# Replacements in a minibinder against a CatB-related O-acetyltransferase

The target was a CatB-related O-acetyltransferase from Rhizobium meliloti. The site combined a helical surface, carrying hydrophobic and basic side chains, with neighboring loops bearing several aspartates. The 69-residue binder met it with its second and third helices.

Target sequence: MTTIYDATHSHIERSAIIKSPDKLEHPVSIGHRVEVHVDVDVGSFSFINTDTIVYRNTSIGRYCSFARGCEIAVANHPTEMLSSHSFQYSGWMFPKLEEYNFKRQSKFLALPKTTIGSDVWVGAQSIIKGGVTIGNGAIIAANSVVTEDVPDYAIVGGSPAKLIRYRFDHLTVLFLLQTAWWDLPFSVIKTLPFDDIQACVVRLREIRKSMPEADEAG

Starting binder: MEELKRKFRKLRREYERGRPSYRKMLELMDEIIEWIDENPDEDQDELMEFVAEYLELEFKVEKAYDQYQ

Co-folded model of the target and the binder:
């Protein structure tokens, strides 16, 4: 039996600031003083712990764990224009200065789309650069600075963050990605033998084979 | 295995030319998995290397697809 969730099933602290609440796929857990900026999608069963900020134009999948004090999708600045300063492409910073409101010929996308997959764990006090893609099942060690894409099921750490290892061998990763278990009803997921990844893969592949295929061509 | 590798190289070439196809990558994923099931005694080192290359490309193709959503 599939449970339909809504906002009453979420745990959102009153001090949190959520700019696009209709983009939350309930249930989610949002801690104290968390900021979730405009155009941020958050998948079901994800939690964002105290003092973490998620900047705009970010997609977060299901079953993600954001520890305390992270900054997700921080803005970029140009490194090959005259200046790194935004006066070149935005009038936002000094609205009371009339001469700052001029027609700008230069463009720079400071907050490109950031994509964080499902089953991602971001350790405390980590920073993720705007515009990167964090793959499904990835782990970001605490106190890391992520400046490049992180592959599915990779564990990275450091400043700048570098690959430490993968969680599983490539065949196991392949099967987990095909089954996309984070899309299954929680009533099914909770029955899996969590401590035995190979048994999980067997059961997940059986579940996938028993599901009707979607008619995407029809 | 050689047919799977030929399909993969074609998709990699198309990606490098700016024509990524997420649908074809998913179709190839299913074909690889079917081949694994039908060939349980094959050389695991060669299979692991191929799957690693496949996963690297699939990630790039998926990123390209998501940027147009």
């Amino acid at each position: 039996m599939t449970t339909i969730y809504d906002a009453t099933h979420s745990h959102i602290e009153r001090s949190a600031i959520i700019k696009s609440p209709d983009k939350l796929e309930h249930p989610v857990s949002i801690g104290h003083r968390v900021e979730v900026h405009v155009d941020v999608d958050v998948g079901s069963f994800s939690f964002i712990n105290t003092d973490t900020i998620v900047y705009r134009n970010t997609s977060i999948g299901r079953y993600c764990s954001f520890a305390r004090g992270c900054e997700i999708a921080v803005a970029n600045h140009p490194t090959e224009m005259l200046s790194s300063h935004s006066f070149q492409y935005s009038g936002w910073m000094f609205p009371k200065l009339e001469e700052y409101n001029f027609k700008r010929q230069s463009k720079f996308l400071a907050l490109p789309k950031t994509t964080i997959g499902s089953d991602v764990w971001v350790g405390a006090q980590s920073i993720i650069k705007g515009g990167v893609t964090i793959g499904n099942g990835a782990i970001i060690a605490a106190n890391s600075v992520v400046t490049e894409d992180v592959p599915d099921y990779a564990i990275v750490g450091g400043s700048p963050a570098k690959l430490i290892r993968y969680r599983f061998d490539h065949l196991t990763v392949l099967f987990l990605l095909q089954t996309a278990w984070w899309d299954l009803p929680f009533s099914v997921i909770k029955t899996l033998p969590f401590d035995d990844i190979q048994a999980c893969v067997v059961r997940l592949r059986e579940i996938r084979k028993s599901m009707p295929e979607a008619d995407e061509a029809g | 295995m050689e047919e799977l590798k030929r399909k993969f190289r074609k998709l990699r070439r198309e990606y490098e030319r700016g024509r990524p196809s997420y649908r074809k990558m998913l179709e190839l994923m299913d074909e690889i998995i079917e081949w694994i099931d039908e060939n349980p005694d094959e050389d695991q080192d060669e299979l692991m290397e191929f799957v690693a290359e496949y996963l690297e490309l699939e990630f790039k193709v998926e990123k390209a697809y998501d940027q147009y959503q």

All structures and binding outcomes here were computed, and none was measured. Each variant was compared with the reference, meaning the best design up to that point.

## I33→V

Replacing I33 with valine tightened the binder's predicted hold. In helix 2, both side chains rested against the target's L174, F175 and Q178. The smaller valine may have fitted more comfortably, but the unchanged contacts did not explain the gain. V33 was carried forward.

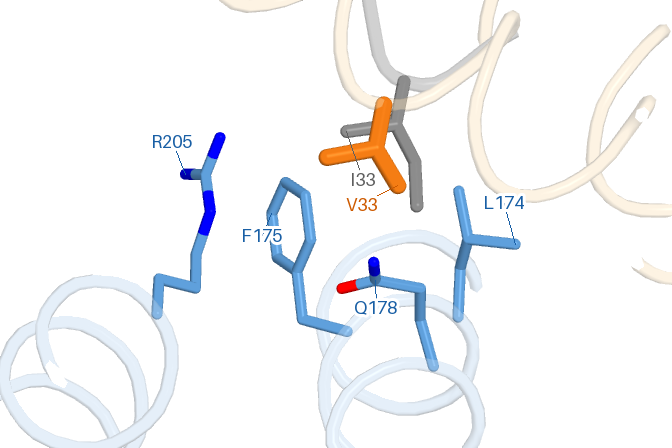
I33→V, with the old side chain gray, the new one orange, and target residues L174, F175, Q178 and R205 blue. Here and below, any dashes link polar atoms that lie close in one sampled model; some don't hold up in repeat predictions, and the text doesn't count them.

## D30→Q

D30→Q was a large loss for predicted binding. The helix 2 aspartate had hydrogen-bonded to the target's Q178 and formed a salt bridge with its R208. Glutamine, longer and neutral, found no lasting partner, suggesting that charge, reach or both mattered. D30 stayed.

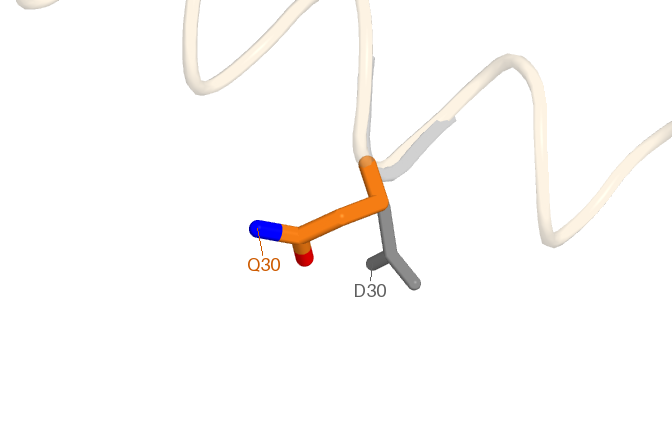
D30→Q, with the old binder laid onto the new pose and no target residue near enough to draw.

## D30→S

Predicted binding dropped sharply with D30→S. The variant could not be placed reliably on the target, so its contacts were unknown. A short polar group was apparently no better a substitute than a long one for the carboxylate facing target Q178 and R208. The reference stood.

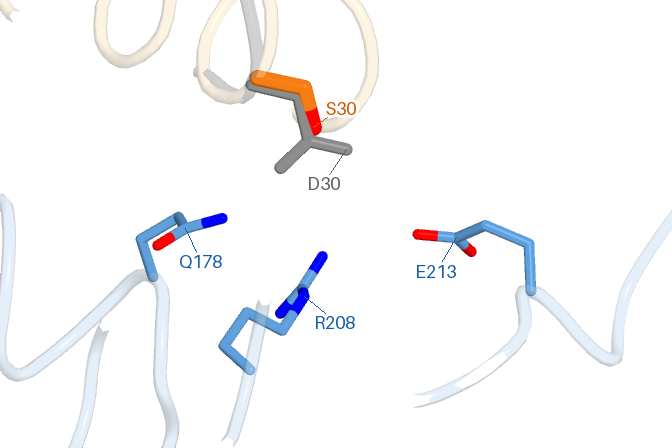
D30→S laid onto the earlier pose, beside target Q178, R208 and E213.

## M48→Q

Against the reference, the M48→Q variant's modelled hold was neither firmer nor looser. In helix 3, methionine had touched target D169, H170 and L171, whereas glutamine reached only L171. The extra packing seemed to contribute little. M48 was retained.

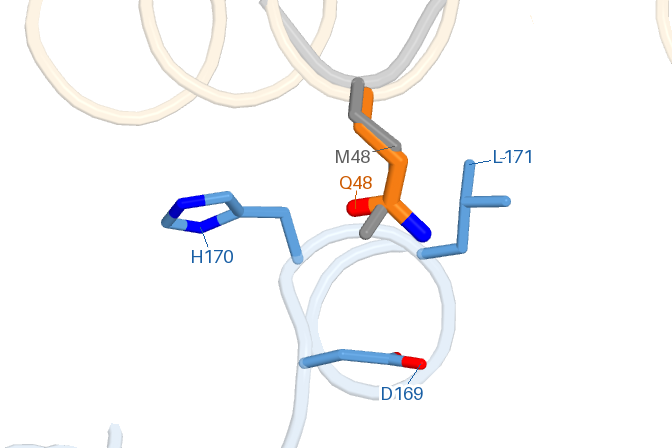
M48→Q beside target D169, H170 and L171.

## E62→R

E62→R was computed to be favorable. The helix 3 glutamate had put a negative charge near the target's D152, and arginine formed a salt bridge with that same residue. Turning repulsion into attraction was the likely benefit. R62 joined V33 in the reference.

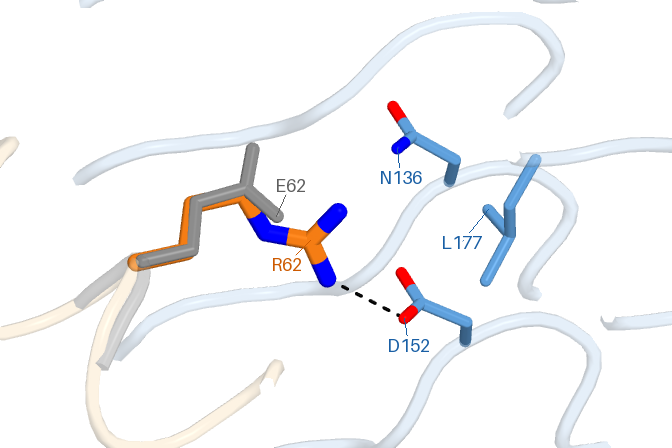
E62→R with target N136, D152 and L177.

## E58→L

Changing E58 to leucine left the predicted hold about the same. This helix 3 glutamate also lay near target D152. Leucine removed the like charge but only grazed target L177, so relieving repulsion without adding a substantial contact may have been too little. E58 stayed.

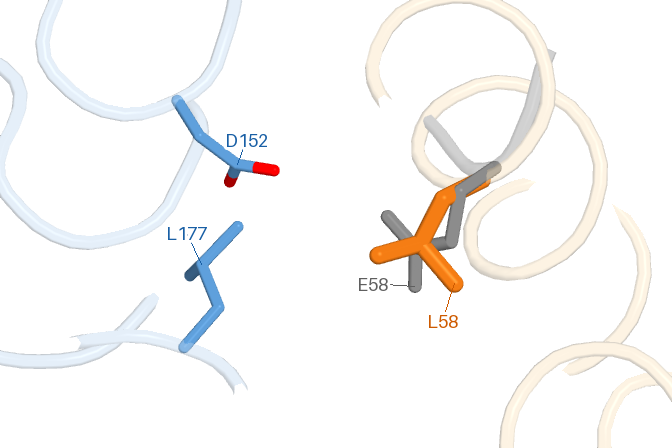
E58→L near target D152 and L177.

## D30→Y and F59→I

Together, D30→Y and F59→I were a loss for predicted binding. Tyrosine leaned on target Q178 without the aspartate's hydrogen bond or salt bridge. In helix 3, isoleucine kept the phenylalanine's contacts with target T133 and P151 but missed D149 and V150.

Elsewhere, binder K63 gained a hydrogen bond to the backbone of target G131, while binder L55 and D66 lost their respective contacts with target L174 and K113. Neither replacement could be blamed alone, and neither was kept.

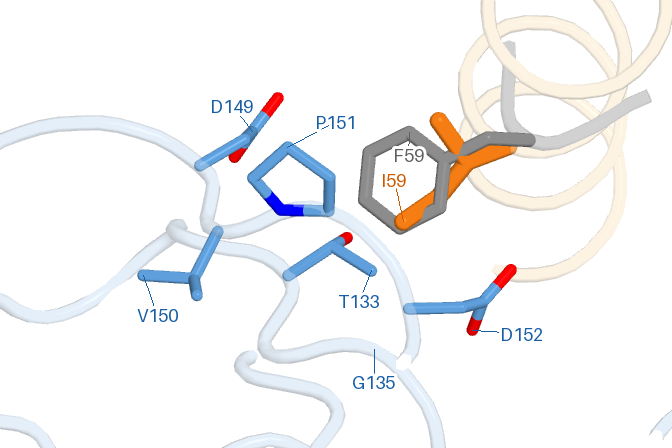
F59→I among target T133, D149, V150 and P151.

## D37→S and L55→N

With D37→S and L55→N, modelled binding fell. In helix 2, salt bridges to target R205 and K209 gave way to a serine hydrogen bond to R205. In helix 3, leucine's packing against target H170, V173 and L174 became an asparagine hydrogen bond to the H170 backbone. Binder M48 also picked up H170. The new contacts probably could not repay the lost charge pairing and hydrophobic cover, and the pair was dropped.

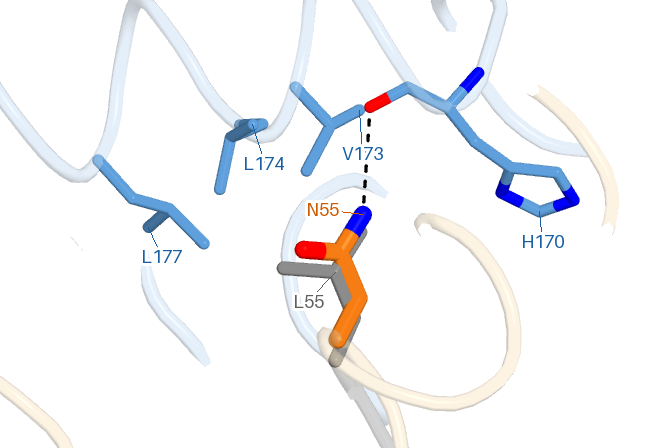
L55→N beside target H170, V173, L174 and L177.

## K63→Y

The K63→Y variant's predicted hold was looser than the reference's. The helix 3 lysine had lain along target T133 and D149, pairing its charge with D149. Tyrosine touched target T115 and T133 instead, and binder D66 lost its backbone hydrogen bond to target K113. Losing the salt bridge was a plausible cause. K63 remained.

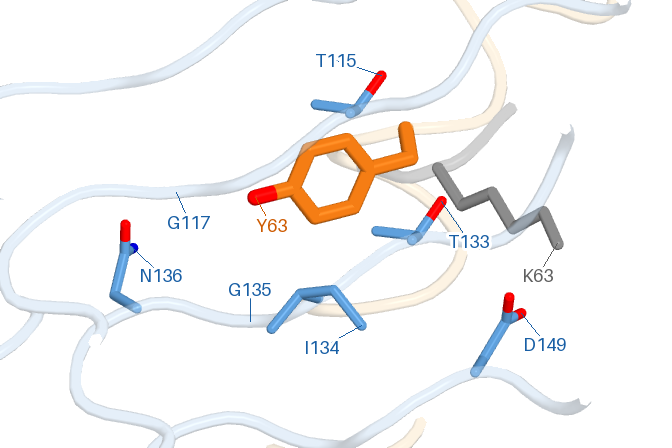
K63→Y with target T115, T133 and D149.

## I36→D

I36→D had essentially no predicted effect. This helix 2 position traded packing against target F175 for a salt bridge with R205, while binder I32 and M48 gained contacts with target L174 and H170, respectively. The gains and losses may have cancelled. I36 was kept.

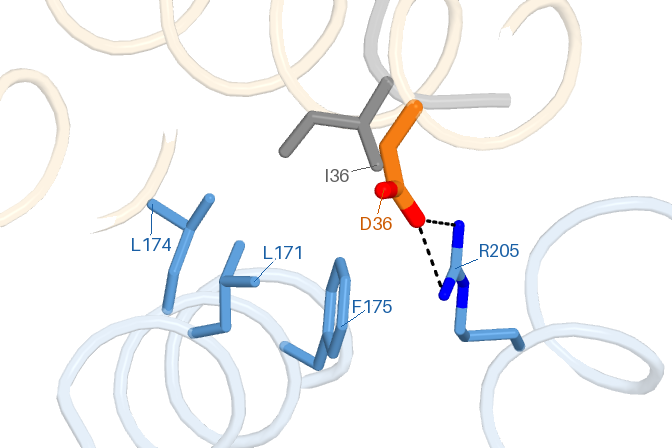
I36→D near target L171, L174, F175 and R205.

## K63→R

Replacing K63 with arginine made the computed hold neither tighter nor looser. Arginine preserved the packing against target T133 and D149 and the D149 salt bridge, adding a hydrogen bond to the G131 backbone. Set beside the tyrosine result, this suggested that positive charge was the useful feature. The reference kept lysine.

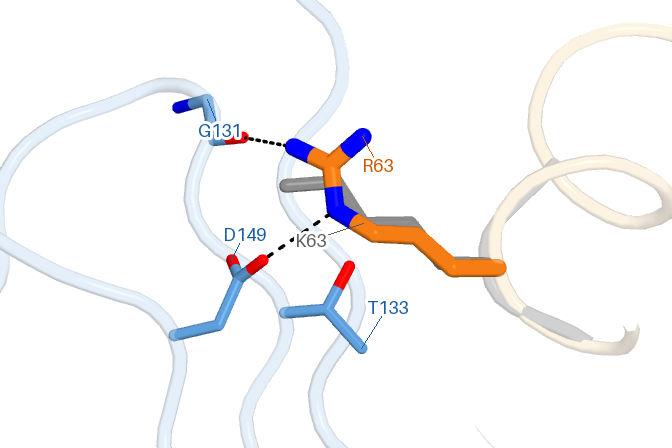
K63→R with target G131, T133 and D149.

## V51→M and L55→V

V51→M with L55→V was a large loss for modelled binding. In helix 3, methionine kept position 51's contacts with target H170 and L174, but V55 only brushed H170, V173 and L177. Binder V33 lost target L174, although binder M48 gained H170. A bulkier residue beside a shortened one may have spoiled the fit, though their effects were not separated. Both were discarded.

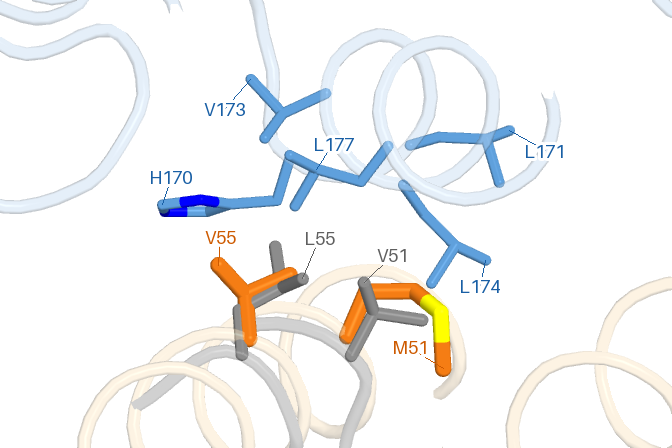
V51→M and L55→V against target H170, L171, V173, L174 and L177.

## D37→L and R62→N

Predicted binding fell steeply given D37→L and R62→N. Leucine touched target R205 but could not reproduce the salt bridges to R205 and K209, and asparagine lost the link to target D152. Binder I36 also came away from target F175. Removing charge pairs from both helices probably explained the drop, with each share unknown. The reference was unchanged.

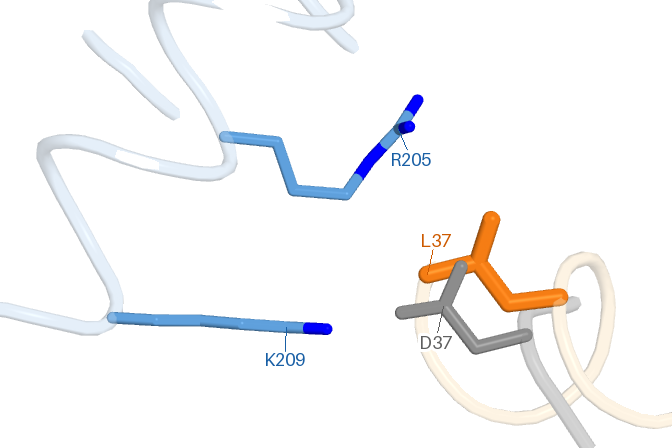
D37→L beside target R205 and K209.

## F59→S

Compared with the reference, the F59→S variant had a far looser predicted hold. The ring had covered target T133, D149, V150 and P151, and with serine no dependable binding arrangement emerged. A small polar group presumably could not cover that loop surface. F59 stayed.

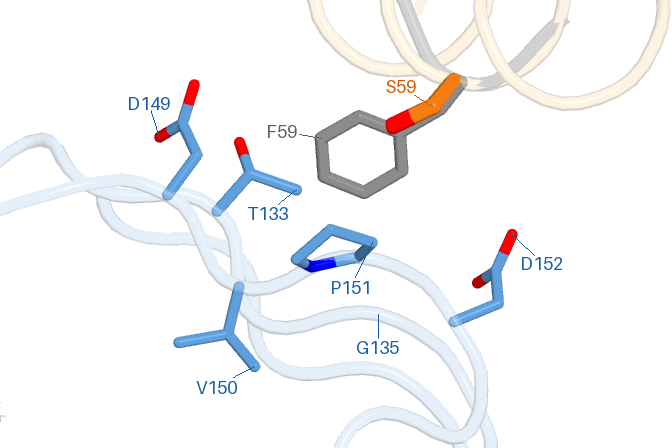
F59→S laid onto the earlier pose, with target T133, D149, V150 and P151.

## E42→V and D66→L

The combination of E42→V and D66→L was predicted to be favorable. Position 42, in a binder loop, made no persistent target contact before or after. In helix 3, L66 kept the backbone hydrogen bond to target K113 and added packing against T115, while binder F59 lost touch with target V150. The new packing or the removal of negative charge could have helped. Both replacements entered the reference.

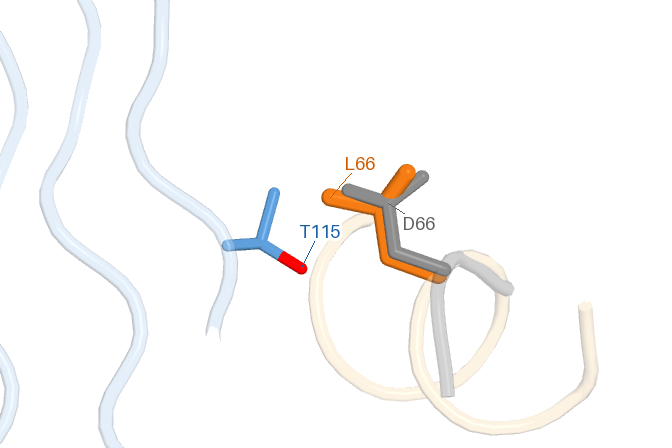
D66→L beside target T115.

## L66→N

L66→N was neutral for predicted binding. Asparagine gave up target T115 but retained the backbone hydrogen bond to K113. That argued against T115 packing as the source of the preceding gain, leaving the loss of D66's charge or the change at binder position 42 as candidates. L66 was retained.

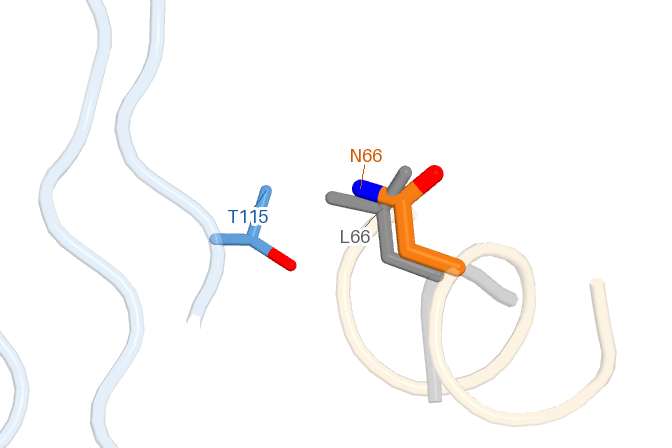
L66→N beside target T115.

## F59→T

Computed binding dropped heavily with F59→T. Phenylalanine had rested on target T133, D149 and P151, and the threonine variant, like the serine one, could not be positioned with confidence. This again pointed to a need for a large hydrophobic side chain. F59 was kept.

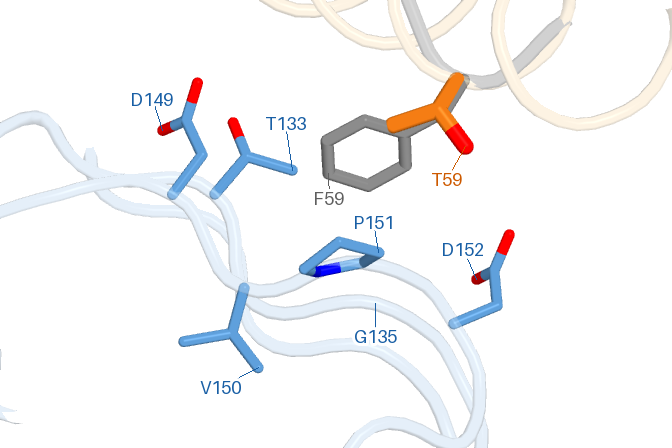
F59→T laid onto the earlier pose, with target T133, D149 and P151.

## L26→K and L66→N

With L26→K and L66→N, the modelled hold roughly matched the reference's. In helix 2, L26 had no regular target partner, and lysine only skimmed target L177. N66 again kept the bond to target K113 and lost T115. Binder F59 regained target V150, binder M29 lost target L174, and binder D30 lost its salt bridge to target R208. That bridge alone therefore seemed unlikely to explain the sensitivity of position 30. Neither replacement was adopted.

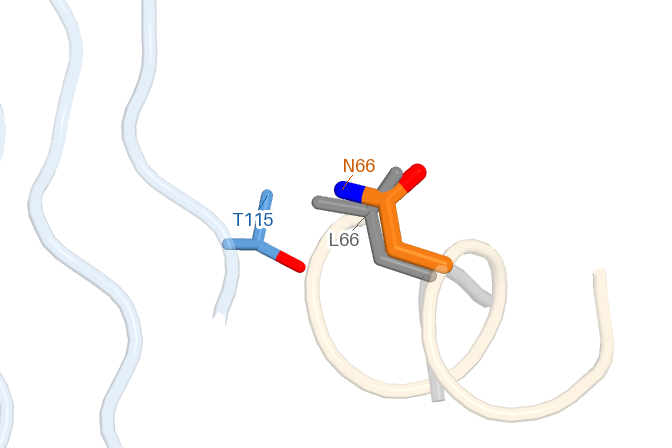
L66→N in the paired variant, beside target T115.

## The final design and what the target wants

The best design carried I33→V, E42→V, E62→R and D66→L. Its predicted binding was far better than the start's, and its interface was modelled with confidence.

Final binder: MEELKRKFRKLRREYERGRPSYRKMLELMDEIVEWIDENPDVDQDELMEFVAEYLELEFKVRKAYLQYQ

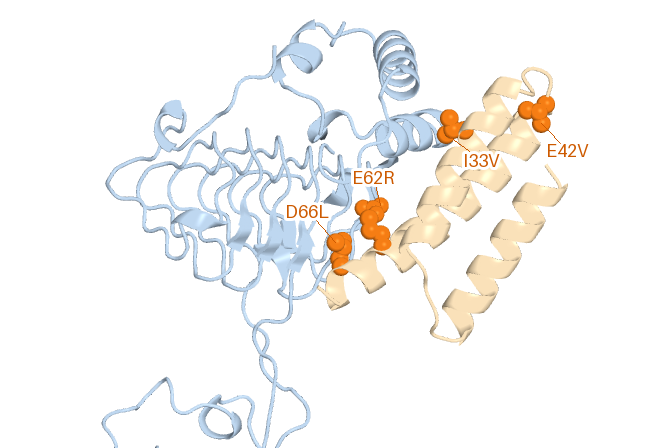
The final complex, with the target pale blue, the binder pale orange and side chains that differ from the start as orange spheres.

The predictions favored a hydrophobic center, with phenylalanine at binder position 59 over target T133 and P151, and a compact valine at 33 against target L174 and F175. They also supported keeping binder V51 and L55 along the target helix, although that evidence came from paired replacements.

Around this center they favored complementary charges: aspartate at binder position 30 facing target Q178 and R208, arginine at 62 facing target D152, and lysine or arginine at 63 facing target D149. Binder D37, opposite target R205 and K209, probably belonged in this group too, but was never changed alone. Uncharged residues at binder positions 42 and 66 were favored together, while 36, 48 and 58 tolerated the replacements tried.

The changes to avoid in the binder, according to these predictions, were small polar residues at 59, neutral substitutes for D30, loss of the positive charge at 63, and combinations that shortened L55 or stripped the charges from 37 and 62.